# Mutating a nanobody against a DUF4286 family protein

The target was a DUF4286 family protein from Gammaproteobacteria, or possibly one domain of it. Its binding site comprised part of a helix, the following loop and a little of a strand.

Target sequence: MQTYTFIVLTNPSEGSEEEYNRWYEEQHIPDLLKVPGVIGAQRFRMAHDPMQANPLWRYLVIYELQTEDPKEVMDEVLRRVGGETMPMSEALDPHLFAVVYEPVSVGGGAP

Starting binder, a nanobody of 113 residues: QVQLVESGGGLVQPGRSLRLSCAASGYTKPFLVMAWYRQAPGKQRELVASILSFGAAYYADSVKGRFTISRDNGKNTVYLQMNSLKPEDTAVYYCNVKSGNYWGQGTQVTVSS

Every structure and effect on binding described here came from computation rather than experiment. Residues are numbered sequentially along each chain, not by an antibody convention. Each mutant was compared with the parent sequence, the best binder up to that point.

## Phe54→Ile

The Phe54→Ile mutation in CDR2 was predicted to boost affinity and was kept. Phenylalanine had rested against target Leu96 and Ala98, whereas isoleucine met only Leu96. Binder Tyr58 and Lys64 also lost contact with target Asp75. The smaller hydrophobic group may have fitted more easily, but the contacts alone did not explain the gain.

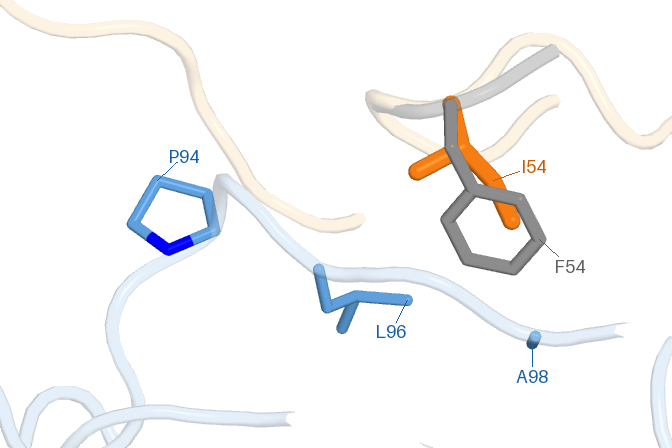
Phe54→Ile, with the old side chain gray, the new one orange, and target Pro94, Leu96 and Ala98 blue. Dashes in these pictures mark polar contacts in a single prediction; the text counts only contacts that most of the models share.

## Tyr27→Arg

With Tyr27→Arg in CDR1, the nanobody was expected to bind better, and this mutant became the parent sequence. Tyrosine had only grazed target Glu90, but the positively charged arginine formed a salt bridge with it. Neighboring contacts shifted too, including a new salt bridge from binder Lys29 to target Asp93.

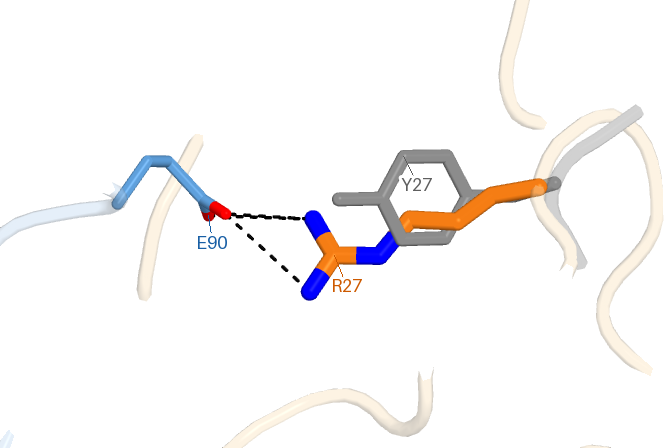
Tyr27→Arg beside target Glu90.

## Lys98→Arg

In CDR3, Lys98→Arg strengthened modelled binding and was carried forward. Like lysine, arginine lay against target Gly82 and hydrogen-bonded to the Val81 backbone, but it also reached the backbone of target Arg79. Its branched guanidinium group can engage several carbonyls, which perhaps outweighed the loss of binder Lys29's salt bridge.

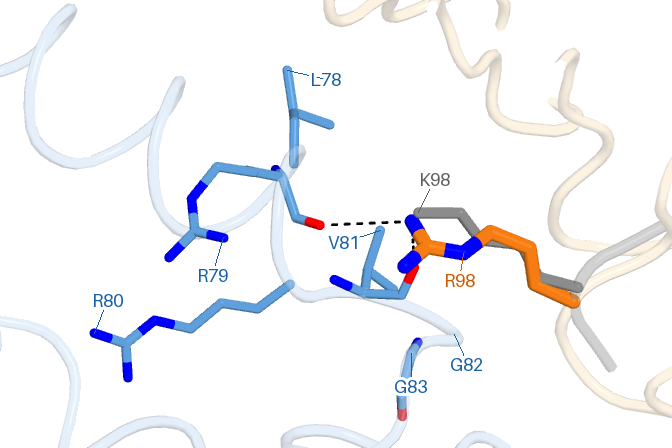
Lys98→Arg beside target Leu78 through Gly83.

## Ser99→Asn

The Ser99→Asn mutation in CDR3 raised predicted affinity and was retained. Serine had scarcely reached the target loop. Asparagine met target Pro87 and hydrogen-bonded to the Met88 backbone, while its own backbone bonded to that of target Gly82. This closer polar fit apparently compensated for binder Arg98 losing its bonds to target Arg79 and Val81.

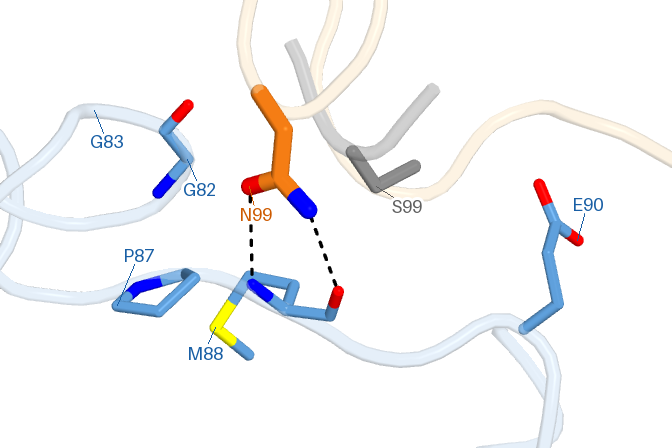
Ser99→Asn near target Gly82, Pro87, Met88 and Glu90.

## Lys29→Gly and Pro30→Gln

With Lys29→Gly and Pro30→Gln in CDR1, the nanobody was expected to bind far worse, so the parent sequence stood. Glycine gave up lysine's hydrogen bond to target Ser13 and its contact with target Pro94, although glutamine met Pro94 more fully than proline had. Adding glycine and removing proline may have loosened the loop, but their effects were not separated.

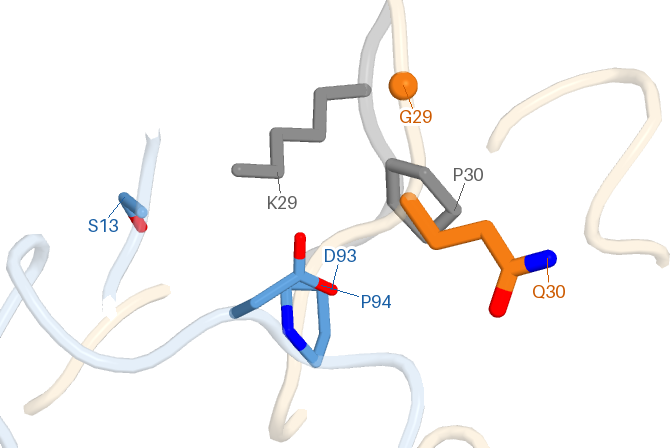
Lys29→Gly and Pro30→Gln near target Ser13, Asp93 and Pro94.

## Ser53→Val

The CDR2 mutation Ser53→Val greatly weakened computed binding and was discarded. Serine had hydrogen-bonded to the backbone of target Pro94. Valine, lacking a hydroxyl, merely lay against that residue, suggesting that the polar bond mattered.

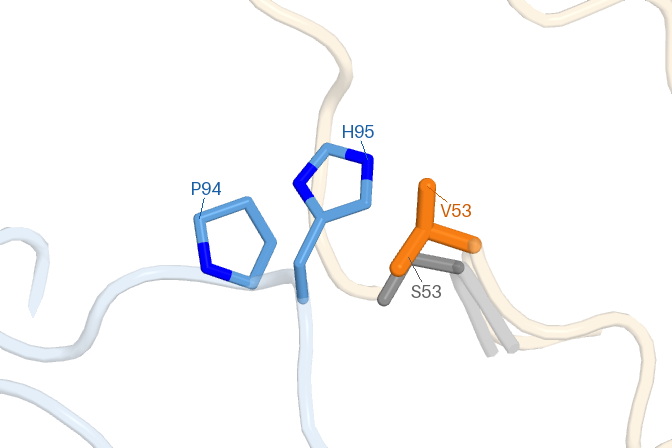
Ser53→Val beside target Pro94 and His95.

## Leu32→Arg and Arg98→Ile

Leu32→Arg in CDR1 and Arg98→Ile in CDR3 together severely compromised predicted affinity and were dropped. In the parent's model, binder Leu32 nestled among target Met88, Leu92 and Pro94, while binder Arg98 bonded to the Met88 backbone and paired with target Glu90. The mutant could not be placed reliably, leaving its contacts unknown. Either a charge in the hydrophobic patch or the loss of polar bonds could have been responsible.

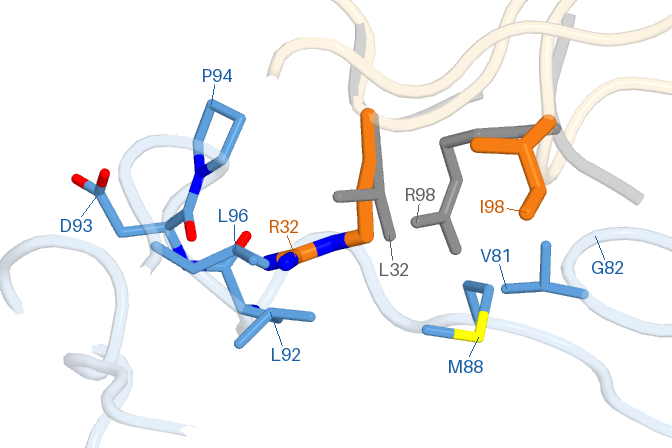
Leu32→Arg and Arg98→Ile laid onto the parent's pose, near target Met88, Leu92 and Pro94.

## Ala56→Ser and Arg98→Ser

When Ala56→Ser in CDR2 accompanied Arg98→Ser in CDR3, predicted binding was far worse, and neither was kept. Binder residue 56 still touched target Leu78, but Ser98 only brushed target Gly82 and Glu90, without arginine's salt bridge or hydrogen bond. That loss seemed the likelier cause, although Ser56 may have contributed.

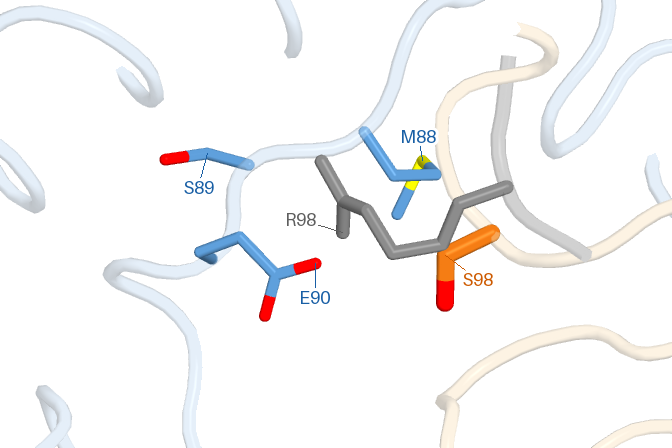
Arg98→Ser near target Met88, Ser89 and Glu90.

## Leu52→Ile and Gly100→Lys

Paired mutations in CDR2 and CDR3, Leu52→Ile and Gly100→Lys, strengthened modelled binding and entered the parent sequence. Isoleucine preserved the hydrophobic contact with target Leu78. Where glycine had skimmed target Gly82, lysine lay along target Glu90, bringing positive charge near an acid. Binder Arg98 also regained its bonds to the backbone of target Arg79 and Val81. Neither mutation could be credited alone.

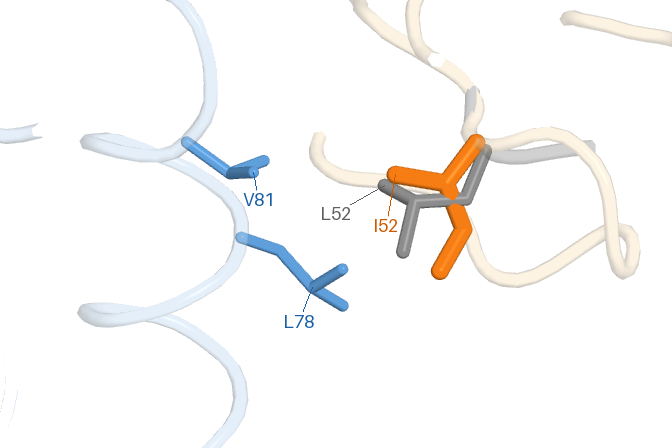
Leu52→Ile beside target Leu78 and Val81.

## Ala57→Phe

The Ala57→Phe mutation in CDR2 sharply reduced predicted affinity and was rejected. Both residues made only marginal contact with target Leu78, while binder Asn99 switched its hydrogen bond from target Glu90 to the Met88 backbone. These changes did not readily explain so large a loss.

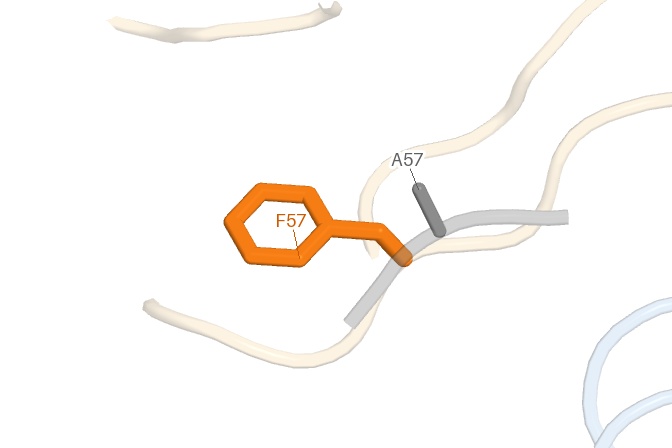
Ala57→Phe, with no target residue near enough to be drawn.

## Tyr58→Arg

With Tyr58→Arg in CDR2, the nanobody was expected to bind far worse, and tyrosine stayed. Tyrosine had rested on target Leu78 and Arg79, whereas the mutant yielded no trustworthy bound structure. Losing the ring, perhaps compounded by repulsion from target Arg79, was a plausible cause.

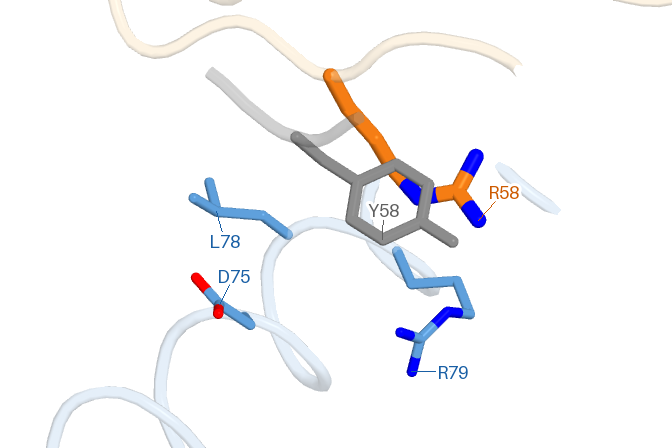
Tyr58→Arg with target Asp75, Leu78 and Arg79.

## Tyr58→Gln

A neutral replacement, Tyr58→Gln, greatly weakened computed binding and was set aside. Glutamine still met target Leu78 and Arg79 and even added Asp75. A flexible polar chain presumably covered this helix less effectively than a flat aromatic ring.

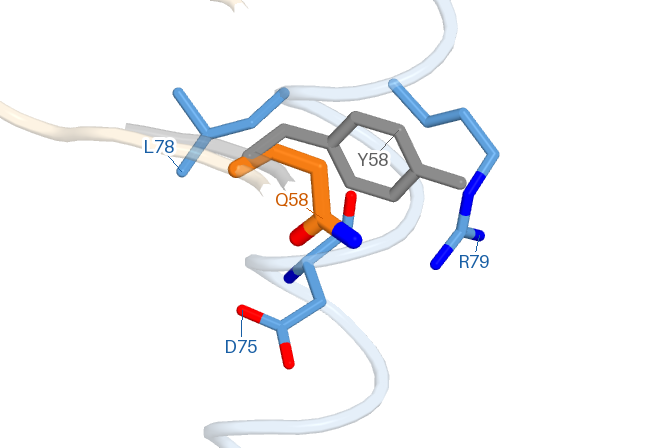
Tyr58→Gln beside target Asp75, Leu78 and Arg79.

## Tyr58→Asn

The Tyr58→Asn mutation compromised predicted affinity and was not kept. Asparagine touched target Leu78 and Arg79 as tyrosine had, again suggesting that the ring itself mattered. The contacts did not reveal why it cost less than glutamine.

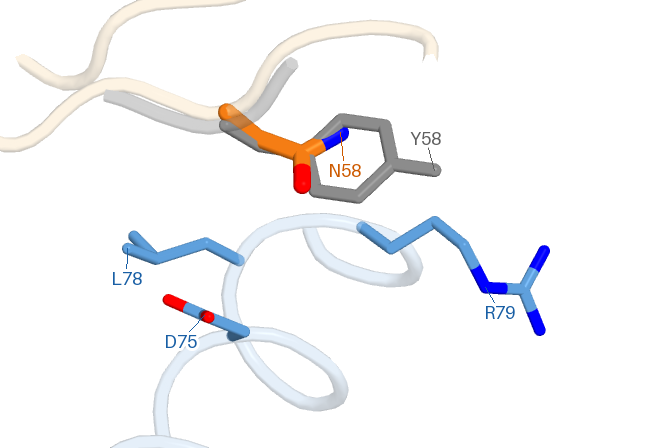
Tyr58→Asn beside target Asp75, Leu78 and Arg79.

## Arg98→Thr

With Arg98→Thr in CDR3, the nanobody was expected to bind worse, so arginine remained. Threonine, probably too short, lost the bonds to the backbone of target Arg79 and Val81 and only grazed the target loop. Binder Asn99 and Lys100 also let go of target Glu90.

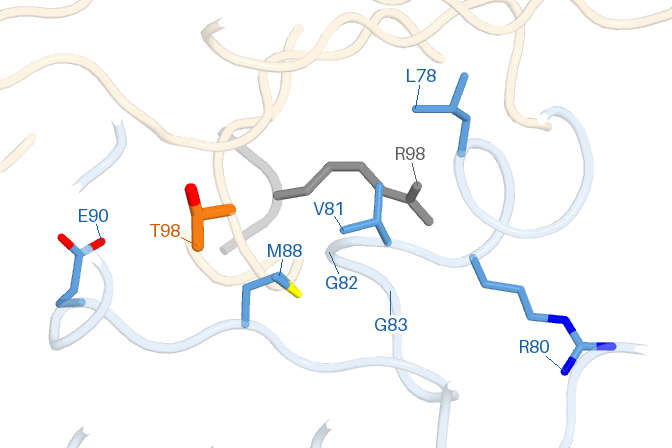
Arg98→Thr near target Val81, Gly82, Met88 and Glu90.

## Ser50→Asp and Tyr58→Phe

The CDR2 pair Ser50→Asp and Tyr58→Phe left modelled binding about as it was, and the parent sequence was unchanged. Binder residue 50 remained at the fringe of the interface. Phenylalanine kept tyrosine's contacts with target Leu78 and Arg79 and added Asp75. The hydroxyl thus appeared dispensable, although the mutations might have offset each other.

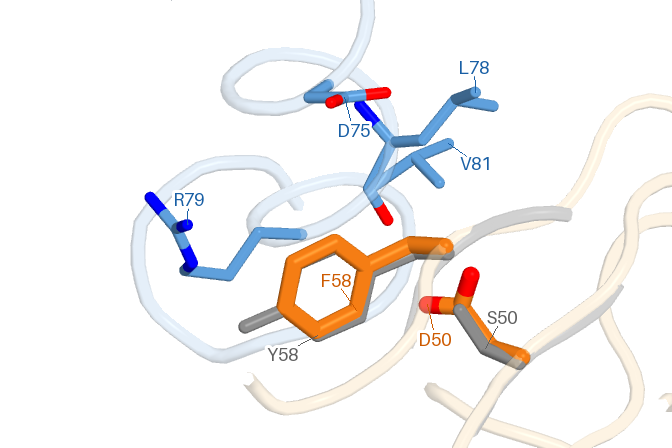
Ser50→Asp and Tyr58→Phe near target Asp75, Leu78, Arg79 and Val81.

## Ile52→Glu and Tyr58→Phe

The Ile52→Glu and Tyr58→Phe mutations in CDR2 lowered predicted affinity and were discarded. Phenylalanine made the same contacts as in the preceding mutant, but glutamate nearly lost isoleucine's contact with target Leu78, and binder Leu32 parted from target Met88. A carboxylate facing a hydrophobic residue was the likelier cause, though it was not tested alone.

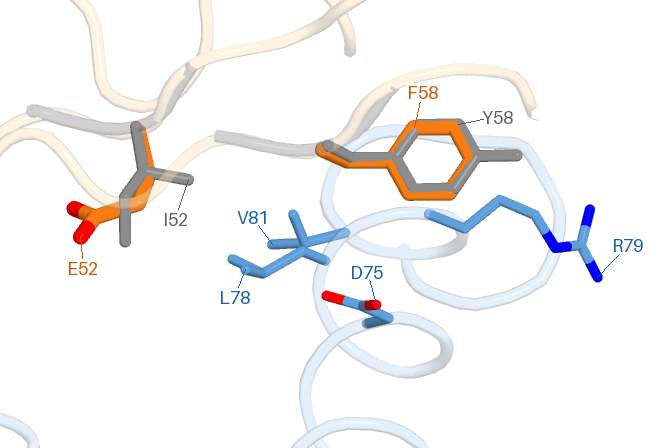
Ile52→Glu and Tyr58→Phe near target Asp75, Leu78, Arg79 and Val81.

## Arg27→Ile

When Arg27→Ile was made in CDR1, predicted binding was worse, and arginine was retained. Isoleucine lost the salt bridge to target Glu90 and found no lasting partner. Binder Asn99 also lost its bond to Glu90, and a new salt bridge to that residue from binder Lys100 apparently did not compensate.

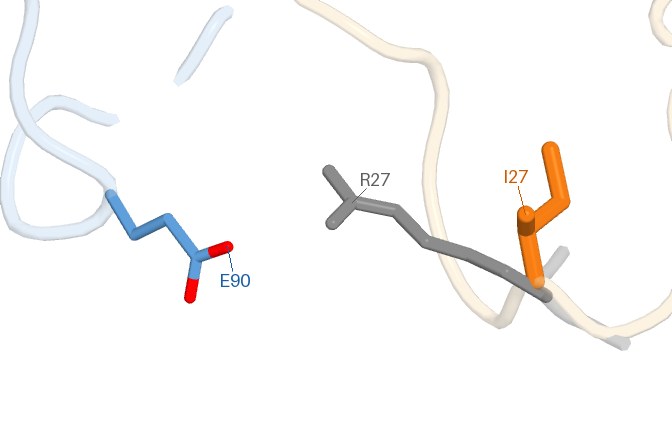
Arg27→Ile near target Glu90.

## Val33→Leu

A conservative CDR1 mutation, Val33→Leu, greatly weakened computed binding and was rejected. Both side chains touched target Val81, but binder Arg98 lost its bond to the backbone of target Arg79. The larger leucine may have crowded a closely fitted spot.

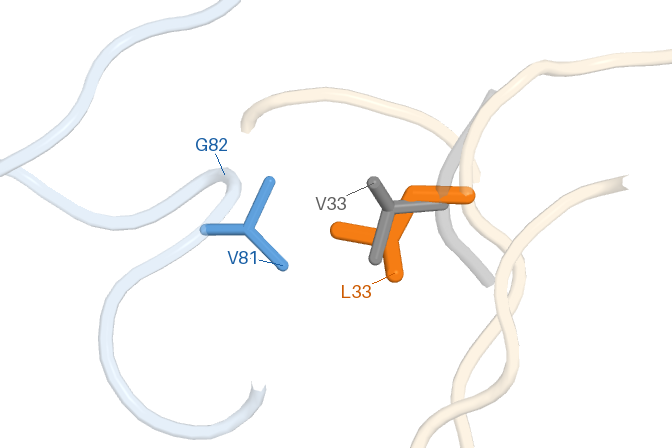
Val33→Leu beside target Val81 and Gly82.

## The final design and what the target favored

The best design was the Leu52→Ile and Gly100→Lys mutant, which also carried Phe54→Ile, Tyr27→Arg, Lys98→Arg and Ser99→Asn. It was predicted to bind far better than the starting nanobody, with a confidently modelled interface.

Final sequence: QVQLVESGGGLVQPGRSLRLSCAASGRTKPFLVMAWYRQAPGKQRELVASIISIGAAYYADSVKGRFTISRDNGKNTVYLQMNSLKPEDTAVYYCNVRNKNYWGQGTQVTVSS

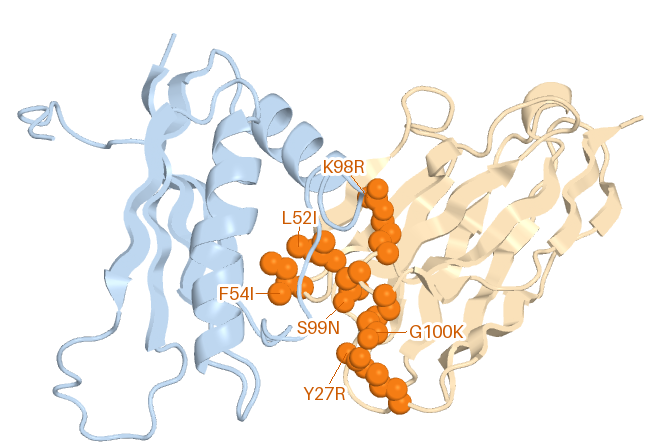
The final complex, with the target pale blue, the binder pale orange and side chains that differ from the start as orange spheres.

The predictions favored modestly sized hydrophobic side chains over the target's nonpolar surface. Binder Leu32 covered target Met88, Leu92 and Pro94, binder Val33 met target Val81, binder Ile52 and Ala56 met target Leu78, and binder Ile54 met target Leu96. An aromatic ring at binder position 58 suited the helix at target Leu78 and Arg79.

They also favored positive and polar groups around target Glu90, supplied by binder Arg27, Asn99 and Lys100, and hydrogen bonds to the target backbone from a small hydroxyl at binder position 53 and a long arginine at 98.

The predictions argued against shortening binder residue 98, removing the ring at 58, placing nonpolar residues at 27 or 53, and adding bulk at 33 or 57. Less certainly, because the evidence came from double mutants, they disfavored charge at 32 or 52 and replacement of the binder's Lys29 and Pro30.